Editing a nanobody against a DUF934 protein

The nanobody covered a patch made mostly of loops, with a few helical residues and a strand tyrosine, on a DUF934 domain-containing protein from Rhodobacterales. This surface offered exposed backbone, aromatic rings and scattered charges, several of them acidic. All structures and outcomes here came from computational predictions assessed at the interface, and none was measured.

Target sequence: MTQIVTSAGFTPDKFADAPLVSLAEYQGTGALLMSLEDEISEVAGHFDTLNLIVVPFPKSADGRGFSIARSLRELGFSGYLRARGHVLVDQFRAALRCGFDDVEISGEQAQRNPEAQWRAVPFDQSYQTRITNRDARP

Starting nanobody: QGQLVESGGGLVQPGGSLRLSCADAGDNFRYWNMAWYRQAPGKERELVARINIDGNTEYADFVKGRFTISRDNAKSTLYLQMNSLKPEDTAMYYCARERYRGNRPVYWGQGTRVTVSA

Structure prediction before any mutation:
Amino acid sequence: MTQIVTSAGFTPDKFADAPLVSLAEYQGTGALLMSLEDEISEVAGHFDTLNLIVVPFPKSADGRGFSIARSLRELGFSGYLRARGHVLVDQFRAALRCGFDDVEISGEQAQRNPEAQWRAVPFDQSYQTRITNRDARP
Amino acid sequence: QGQLVESGGGLVQPGGSLRLSCADAGDNFRYWNMAWYRQAPGKERELVARINIDGNTEYADFVKGRFTISRDNAKSTLYLQMNSLKPEDTAMYYCARERYRGNRPVYWGQGTRVTVSA
Repeated sequence: MTQIVTSAGFTPDKFADAPLVSLAEYQGTGALLMSLEDEISEVAGHFDTLNLIVVPFPKSADGRGFSIARSLRELGFSGYLRARGHVLVDQFRAALRCGFDDVEISGEQAQRNPEAQWRAVPFDQSYQTRITNRDARP
Repeated sequence: QGQLVESGGGLVQPGGSLRLSCADAGDNFRYWNMAWYRQAPGKERELVARINIDGNTEYADFVKGRFTISRDNAKSTLYLQMNSLKPEDTAMYYCARERYRGNRPVYWGQGTRVTVSA
């Protein structure tokens, strides 16, 4: 069972029953599970109908997922963007800055890295708002 | 890609009620933020209410508690319960899909007419 991580902490998966299809199978419905080799310009051709894109992270050292997210947002993707796989706690803020809305991790990782580790620790009472504008912005 | 089809409009007396429905023929309804807009003759289309995928709602100031937006993801249907209707609510009412970021409509239904007059 996987765990969804947002800026608000661990949350239920609002897309648990979403059908995920590959780019080759995408026909204007469903949600996209990208391959790291997918052409970003081809994905952008579907932005009018896409509302959820899942980008795989097969290992934490693989930075392609971050570059993909930045490219998708730069090309105008305004739907929901999820990072799925091996995303470290230390990478969470970078993932949000690259344009991801949440991260999906394994149950095993959620046990090793409980919810408190994923949350920003405020330095003062306004620190969370200043450094984590994602919590104050939809 | 499914079309959006509004229904439930009609002629109603001031103070009356209507329930608008918007059926989404596609299979992606639950993944969209949804909204109702309206347009009176000669006026710009304006937001009435929106509901995001988490169920959180936003209402235009003129609604003042008279309307309630809701969604039924199992039926792929958006609703607008309109109570205490006034003549100034007379307009074409449109449902829309909005993207998760940047509350902008990207897809519109054909509209359903609401007329409030004695």

Residues were numbered sequentially along each chain, without an antibody numbering scheme. At the start, the binder's CDR1 loop lay against target F15, A18, T29 and N51, its CDR2 met target K14, and its CDR3 covered target S78 to Y80 and D101. Each design was made from and compared with the best so far, called the reference.

The first design, R99N in CDR3, was predicted to bind more tightly. Arginine had hydrogen-bonded to target S78 and the F47 backbone. Asparagine kept only the S78 bond but added contact with target G79, while binder N28 lost its bond to the target G30 backbone. A smaller, neutral side chain may have fitted better here. This became the reference.

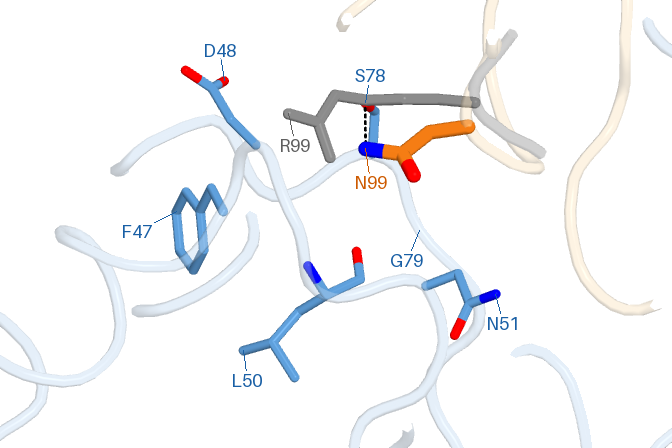
Binder edit R99N near target F47, S78 and G79, with the old side chain gray, the new one orange and target residues blue. Here and below, any dashes link polar atoms that lie close in one sampled model; some don't hold up in repeat predictions, and the text doesn't count them.

Combining N56S in CDR2 with N99K and P105K in CDR3 gave a large predicted loss, and the binder could not be placed reliably. Of the replaced residues, only N99 had made steady contact, with target S78 and G79. That made lysine at 99 a suspect, though it was not tested alone.

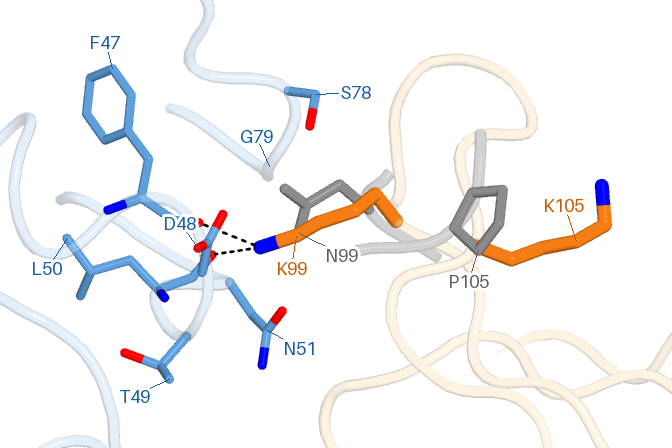
Binder edits N99K and P105K, with target F47, D48 and S78.

W32F in CDR1, together with N99R and R101Y in CDR3, was expected to hurt greatly. No dependable binding arrangement emerged. W32 had rested on target T49 and N51, while R101 had formed a salt bridge with target D101 and a hydrogen bond to the G99 backbone, so two loops were disturbed at once.

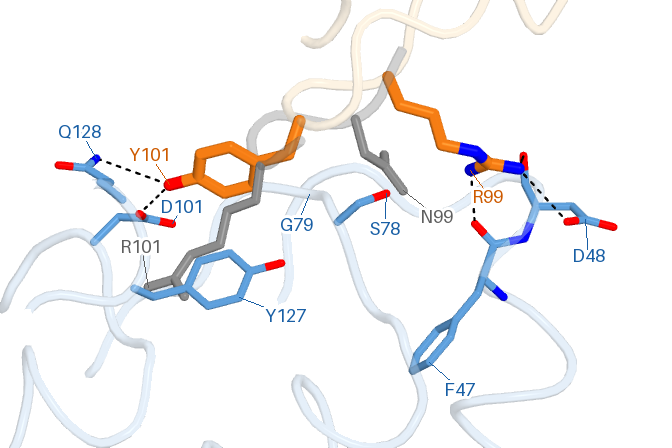
Binder edits R101Y and N99R, with target F47, S78 and D101.

The design with Y59K in CDR2, plus Y100R and R101Y, was computed to be highly unfavorable, and its placement was uncertain. Y59 had made no steady contact, but Y100 had lain against target G79, Y80 and D101. Losing that ring along with the neighboring salt bridge may have loosened CDR3.

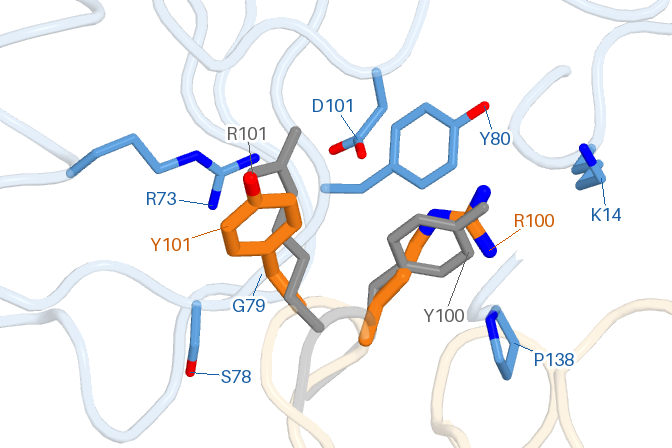
Binder edits R101Y and Y100R, with target S78, Y80 and D101.

Pairing W32R with R101N was expected to reduce affinity sharply. The complex could not be modelled with confidence. One edit removed the broad ring against target T49 and N51, and the other removed the charge paired with target D101; either could have mattered.

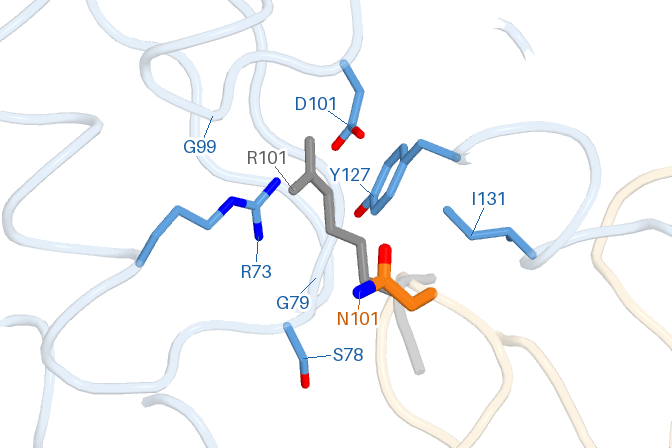
Binder edit R101N, overlaid on the reference pose, with target R73, G99 and D101.

Y100K alone was predicted to bind far more weakly. Tyrosine had contacted target G79, Y80 and D101, with a backbone hydrogen bond to S78, whereas the lysine design found no reliable position. In this reference, the ring apparently helped seat the loop.

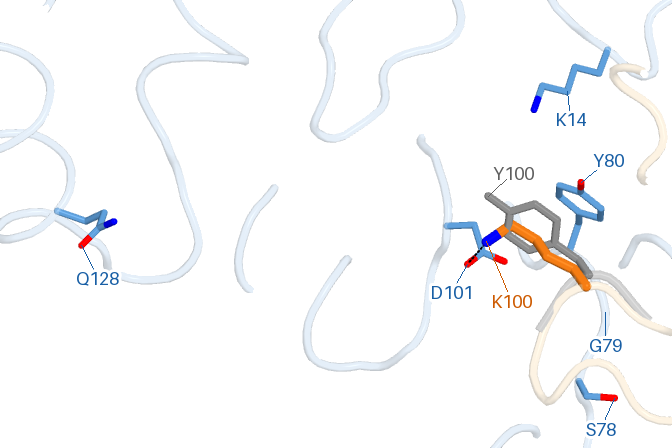
Binder edit Y100K, with target G79, Y80 and D101.

Next came N28D in CDR1, D54E in CDR2 and N99Q, together a predicted gain. Glutamine, one carbon longer, exchanged the hydrogen bond to target S78 for bonds to the F47 and L50 backbone. Binder D28 turned a glancing contact into packing against target T29 and a bond to the G30 backbone. Binder E54 touched target K14 but lacked the earlier salt bridge. The new backbone bonds plausibly helped, though no edit was isolated. All three entered the reference.

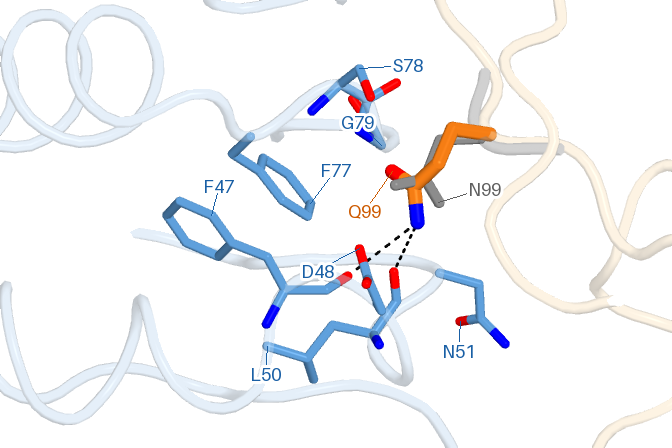
Binder edit N99Q, with target F47, L50 and S78.

The combination of D28N, N52T and R101Y produced a large predicted loss. Binder position 28 lost its bond to target G30, and position 52 in CDR2 remained without steady contact. Y101 reached target Y127, Q128 and I131, but replaced the D101 salt bridge with a hydrogen bond and lost the G99 bond. The wider contact apparently could not compensate.

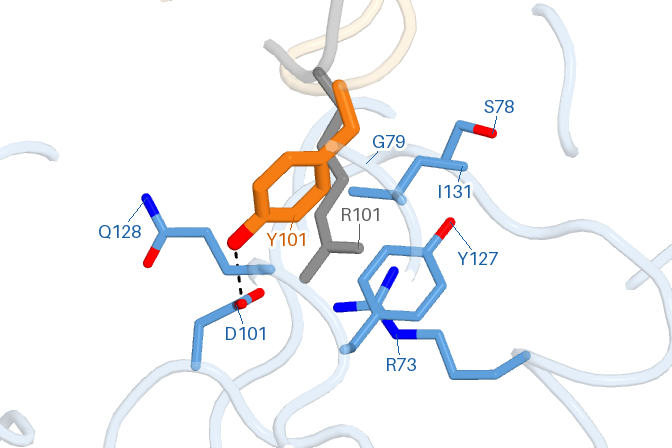
Binder edit R101Y, with target D101, Y127, Q128 and I131.

D27F in CDR1 with R104H in CDR3 was expected to hurt. D27 had only grazed target T29, whereas R104 in this reference formed a salt bridge with target D48 and leaned on S78. Neither replacement made steady contact, so the lost charge pair seemed the likelier cause.

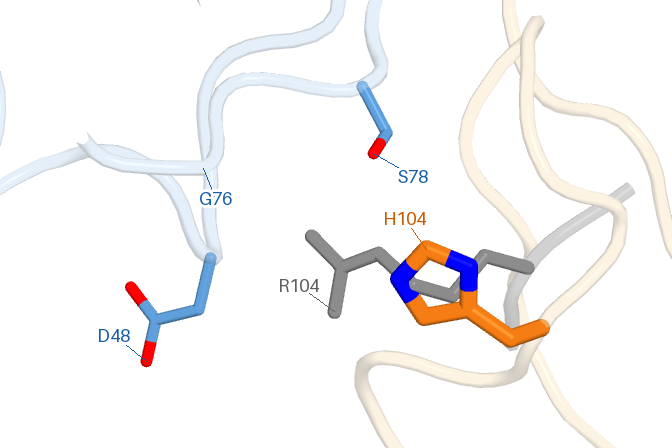
Binder edit R104H, with target D48, G76 and S78.

Y31W in CDR1 with Y100K was expected to enhance affinity. The larger tryptophan ring kept contact with target F15 and A18 and extended over D17 and P19. It bonded to the target backbone at A16 instead of A18, and its own backbone bonded to target N51. Binder K100 preserved tyrosine's contacts with target S78, Y80 and D101. Elsewhere, binder N33 and I53 gained contact with target Y80, and binder E54 formed a salt bridge with target K14. Y100K had been damaging earlier, so its effect appeared to depend on the rest of the binder. Both edits were carried into the reference.

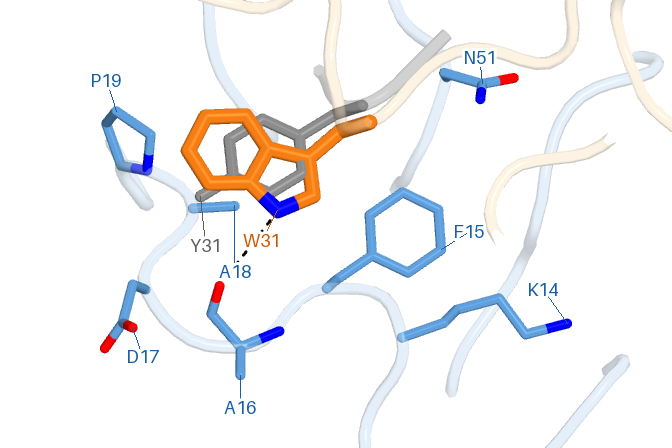
Binder edit Y31W, with target F15, A16, D17, A18 and P19.

On its own, R104Y was computed to be strongly unfavorable. Tyrosine lost both the salt bridge to target D48 and the contact with S78. The bonds from binder W31 to target A16 and from binder N33 to target Y80 also disappeared, suggesting that this arginine steadied the wider interface.

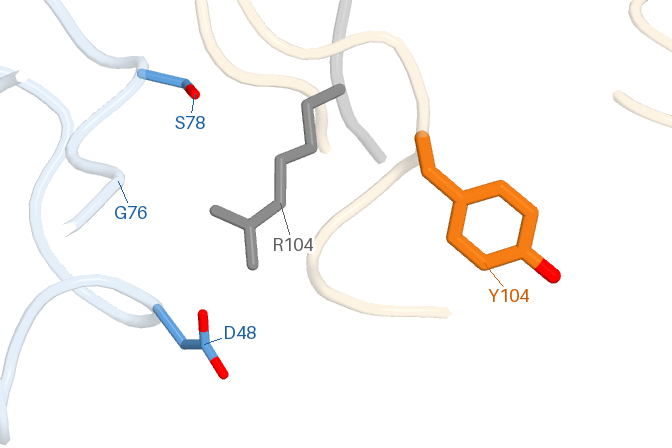
Binder edit R104Y, with target D48, G76 and S78.

A design carrying W31F and Q99K was predicted to bind much more weakly, with no trustworthy placement. Phenylalanine lacked tryptophan's breadth and ring hydrogen-bond donor. Lysine lacked glutamine's ability both to donate and to accept hydrogen bonds, which probably suited the target backbone at F47, L50 and S78.

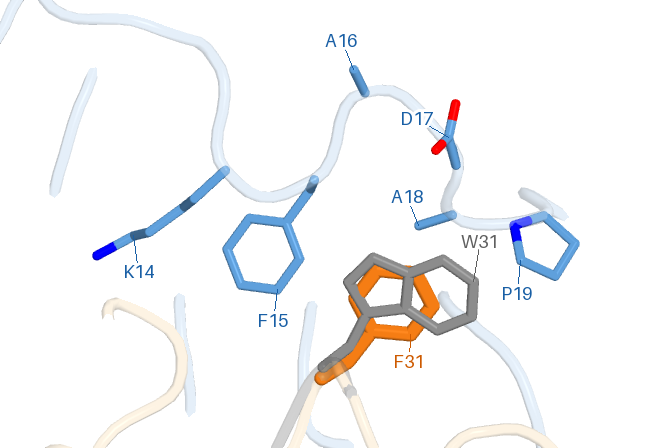
Binder edit W31F, with target F15, A16 and P19.

Together, D28Y, N33D and R101A were expected to reduce affinity greatly. In CDR1, Y28 spread from target T29 onto A18, P19, G30 and A31, and binder D33 kept the bond to target Y80. Binder A101, however, merely brushed Y80, giving up arginine's bonds to target S78, G99 and D101. That loss probably outweighed the added packing.

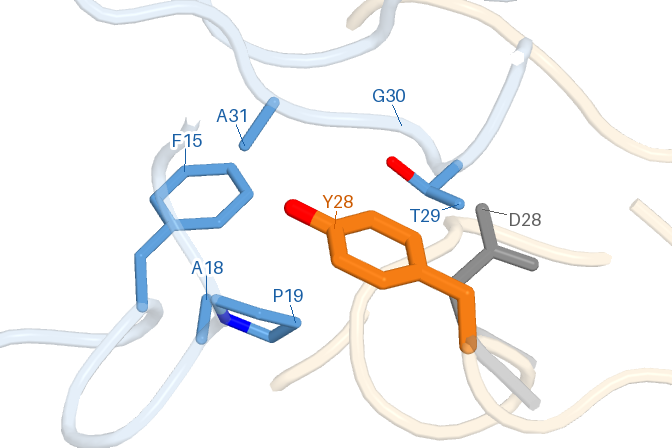
Binder edit D28Y, with target A18, P19, T29 and G30.

For N33F with Q99Y, the result was a large predicted loss and an uncertain binding position. N33 had hydrogen-bonded to target Y80, and binder Q99 to the target backbone. Bulky rings may have crowded these polar sites.

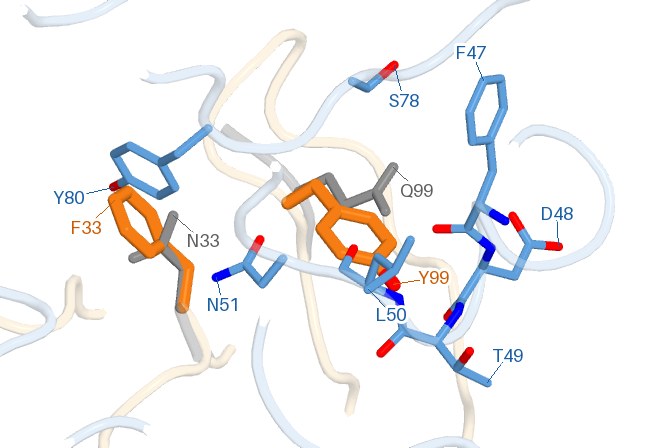
Binder edits Q99Y and N33F, overlaid on the reference pose, with target F47, L50 and Y80.

W31Y, Q99K and R101Y were computed to be very unfavorable together. The binder shifted: its Y31 lost target P19, and its K99 kept the backbone bond to target F47 but not those to L50 and S78. Binder Y101 again reached target Y127, Q128 and I131 at the expense of the D101 salt bridge. All three loops lost contacts, so no single edit could be blamed.

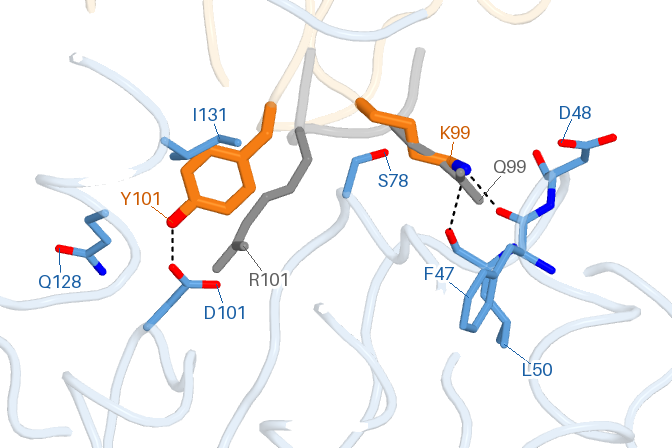
Binder edits R101Y and Q99K, with target F47, L50, S78 and D101.

I53F in CDR2, with R101Y and R104E, was expected to hurt severely. The binder moved, and its F53 kept target K14 and F15 but lost Y80. Both CDR3 salt bridges disappeared. Binder E104, perhaps repelled by target D48, only skimmed target R137.

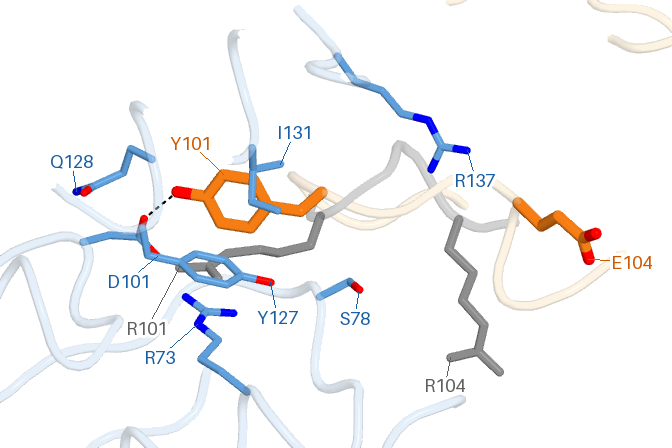
Binder edits R101Y and R104E, with target D101, Y127 and R137.

The best design overall was the reference established by Y31W and Y100K. It differed from the start by N28D, Y31W, D54E, R99Q and Y100K, and was predicted to bind far more tightly, with a confidently modelled interface.

Final nanobody: QGQLVESGGGLVQPGGSLRLSCADAGDDFRWWNMAWYRQAPGKERELVARINIEGNTEYADFVKGRFTISRDNAKSTLYLQMNSLKPEDTAMYYCAREQKRGNRPVYWGQGTRVTVSA

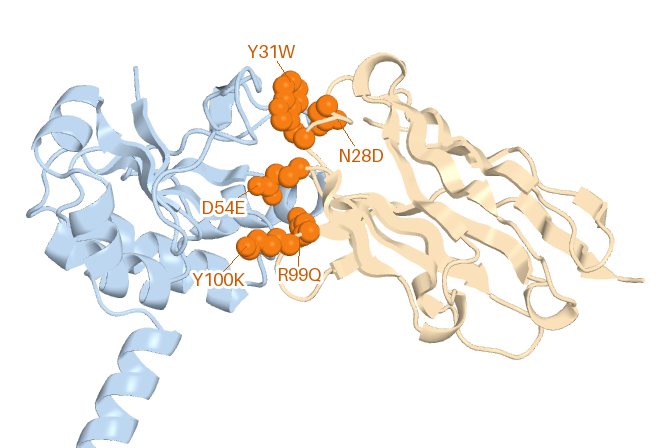
The final complex, with the target pale blue, the binder pale orange and side chains that differ from the start as orange spheres.

The predictions favored arginines at binder positions 101 and 104, paired with target D101 and D48, and a neutral amide at binder 99, where glutamine reached the target backbone at F47, L50 and S78. They also favored broad rings in CDR1, with W31 over target F15 to P19 and binder W32 against target T49 to N51. In support, binder D28 met target T29, binder N33 and I53 met target Y80, and binder E54 paired with target K14. Binder position 100 bonded through its backbone and accepted lysine in only one of two settings.

The predictions argued against lysine or a bulky ring at binder 99, and against replacing either arginine, even for a wider contact surface. The evidence was most direct at 104, since position 101 was only ever edited alongside others.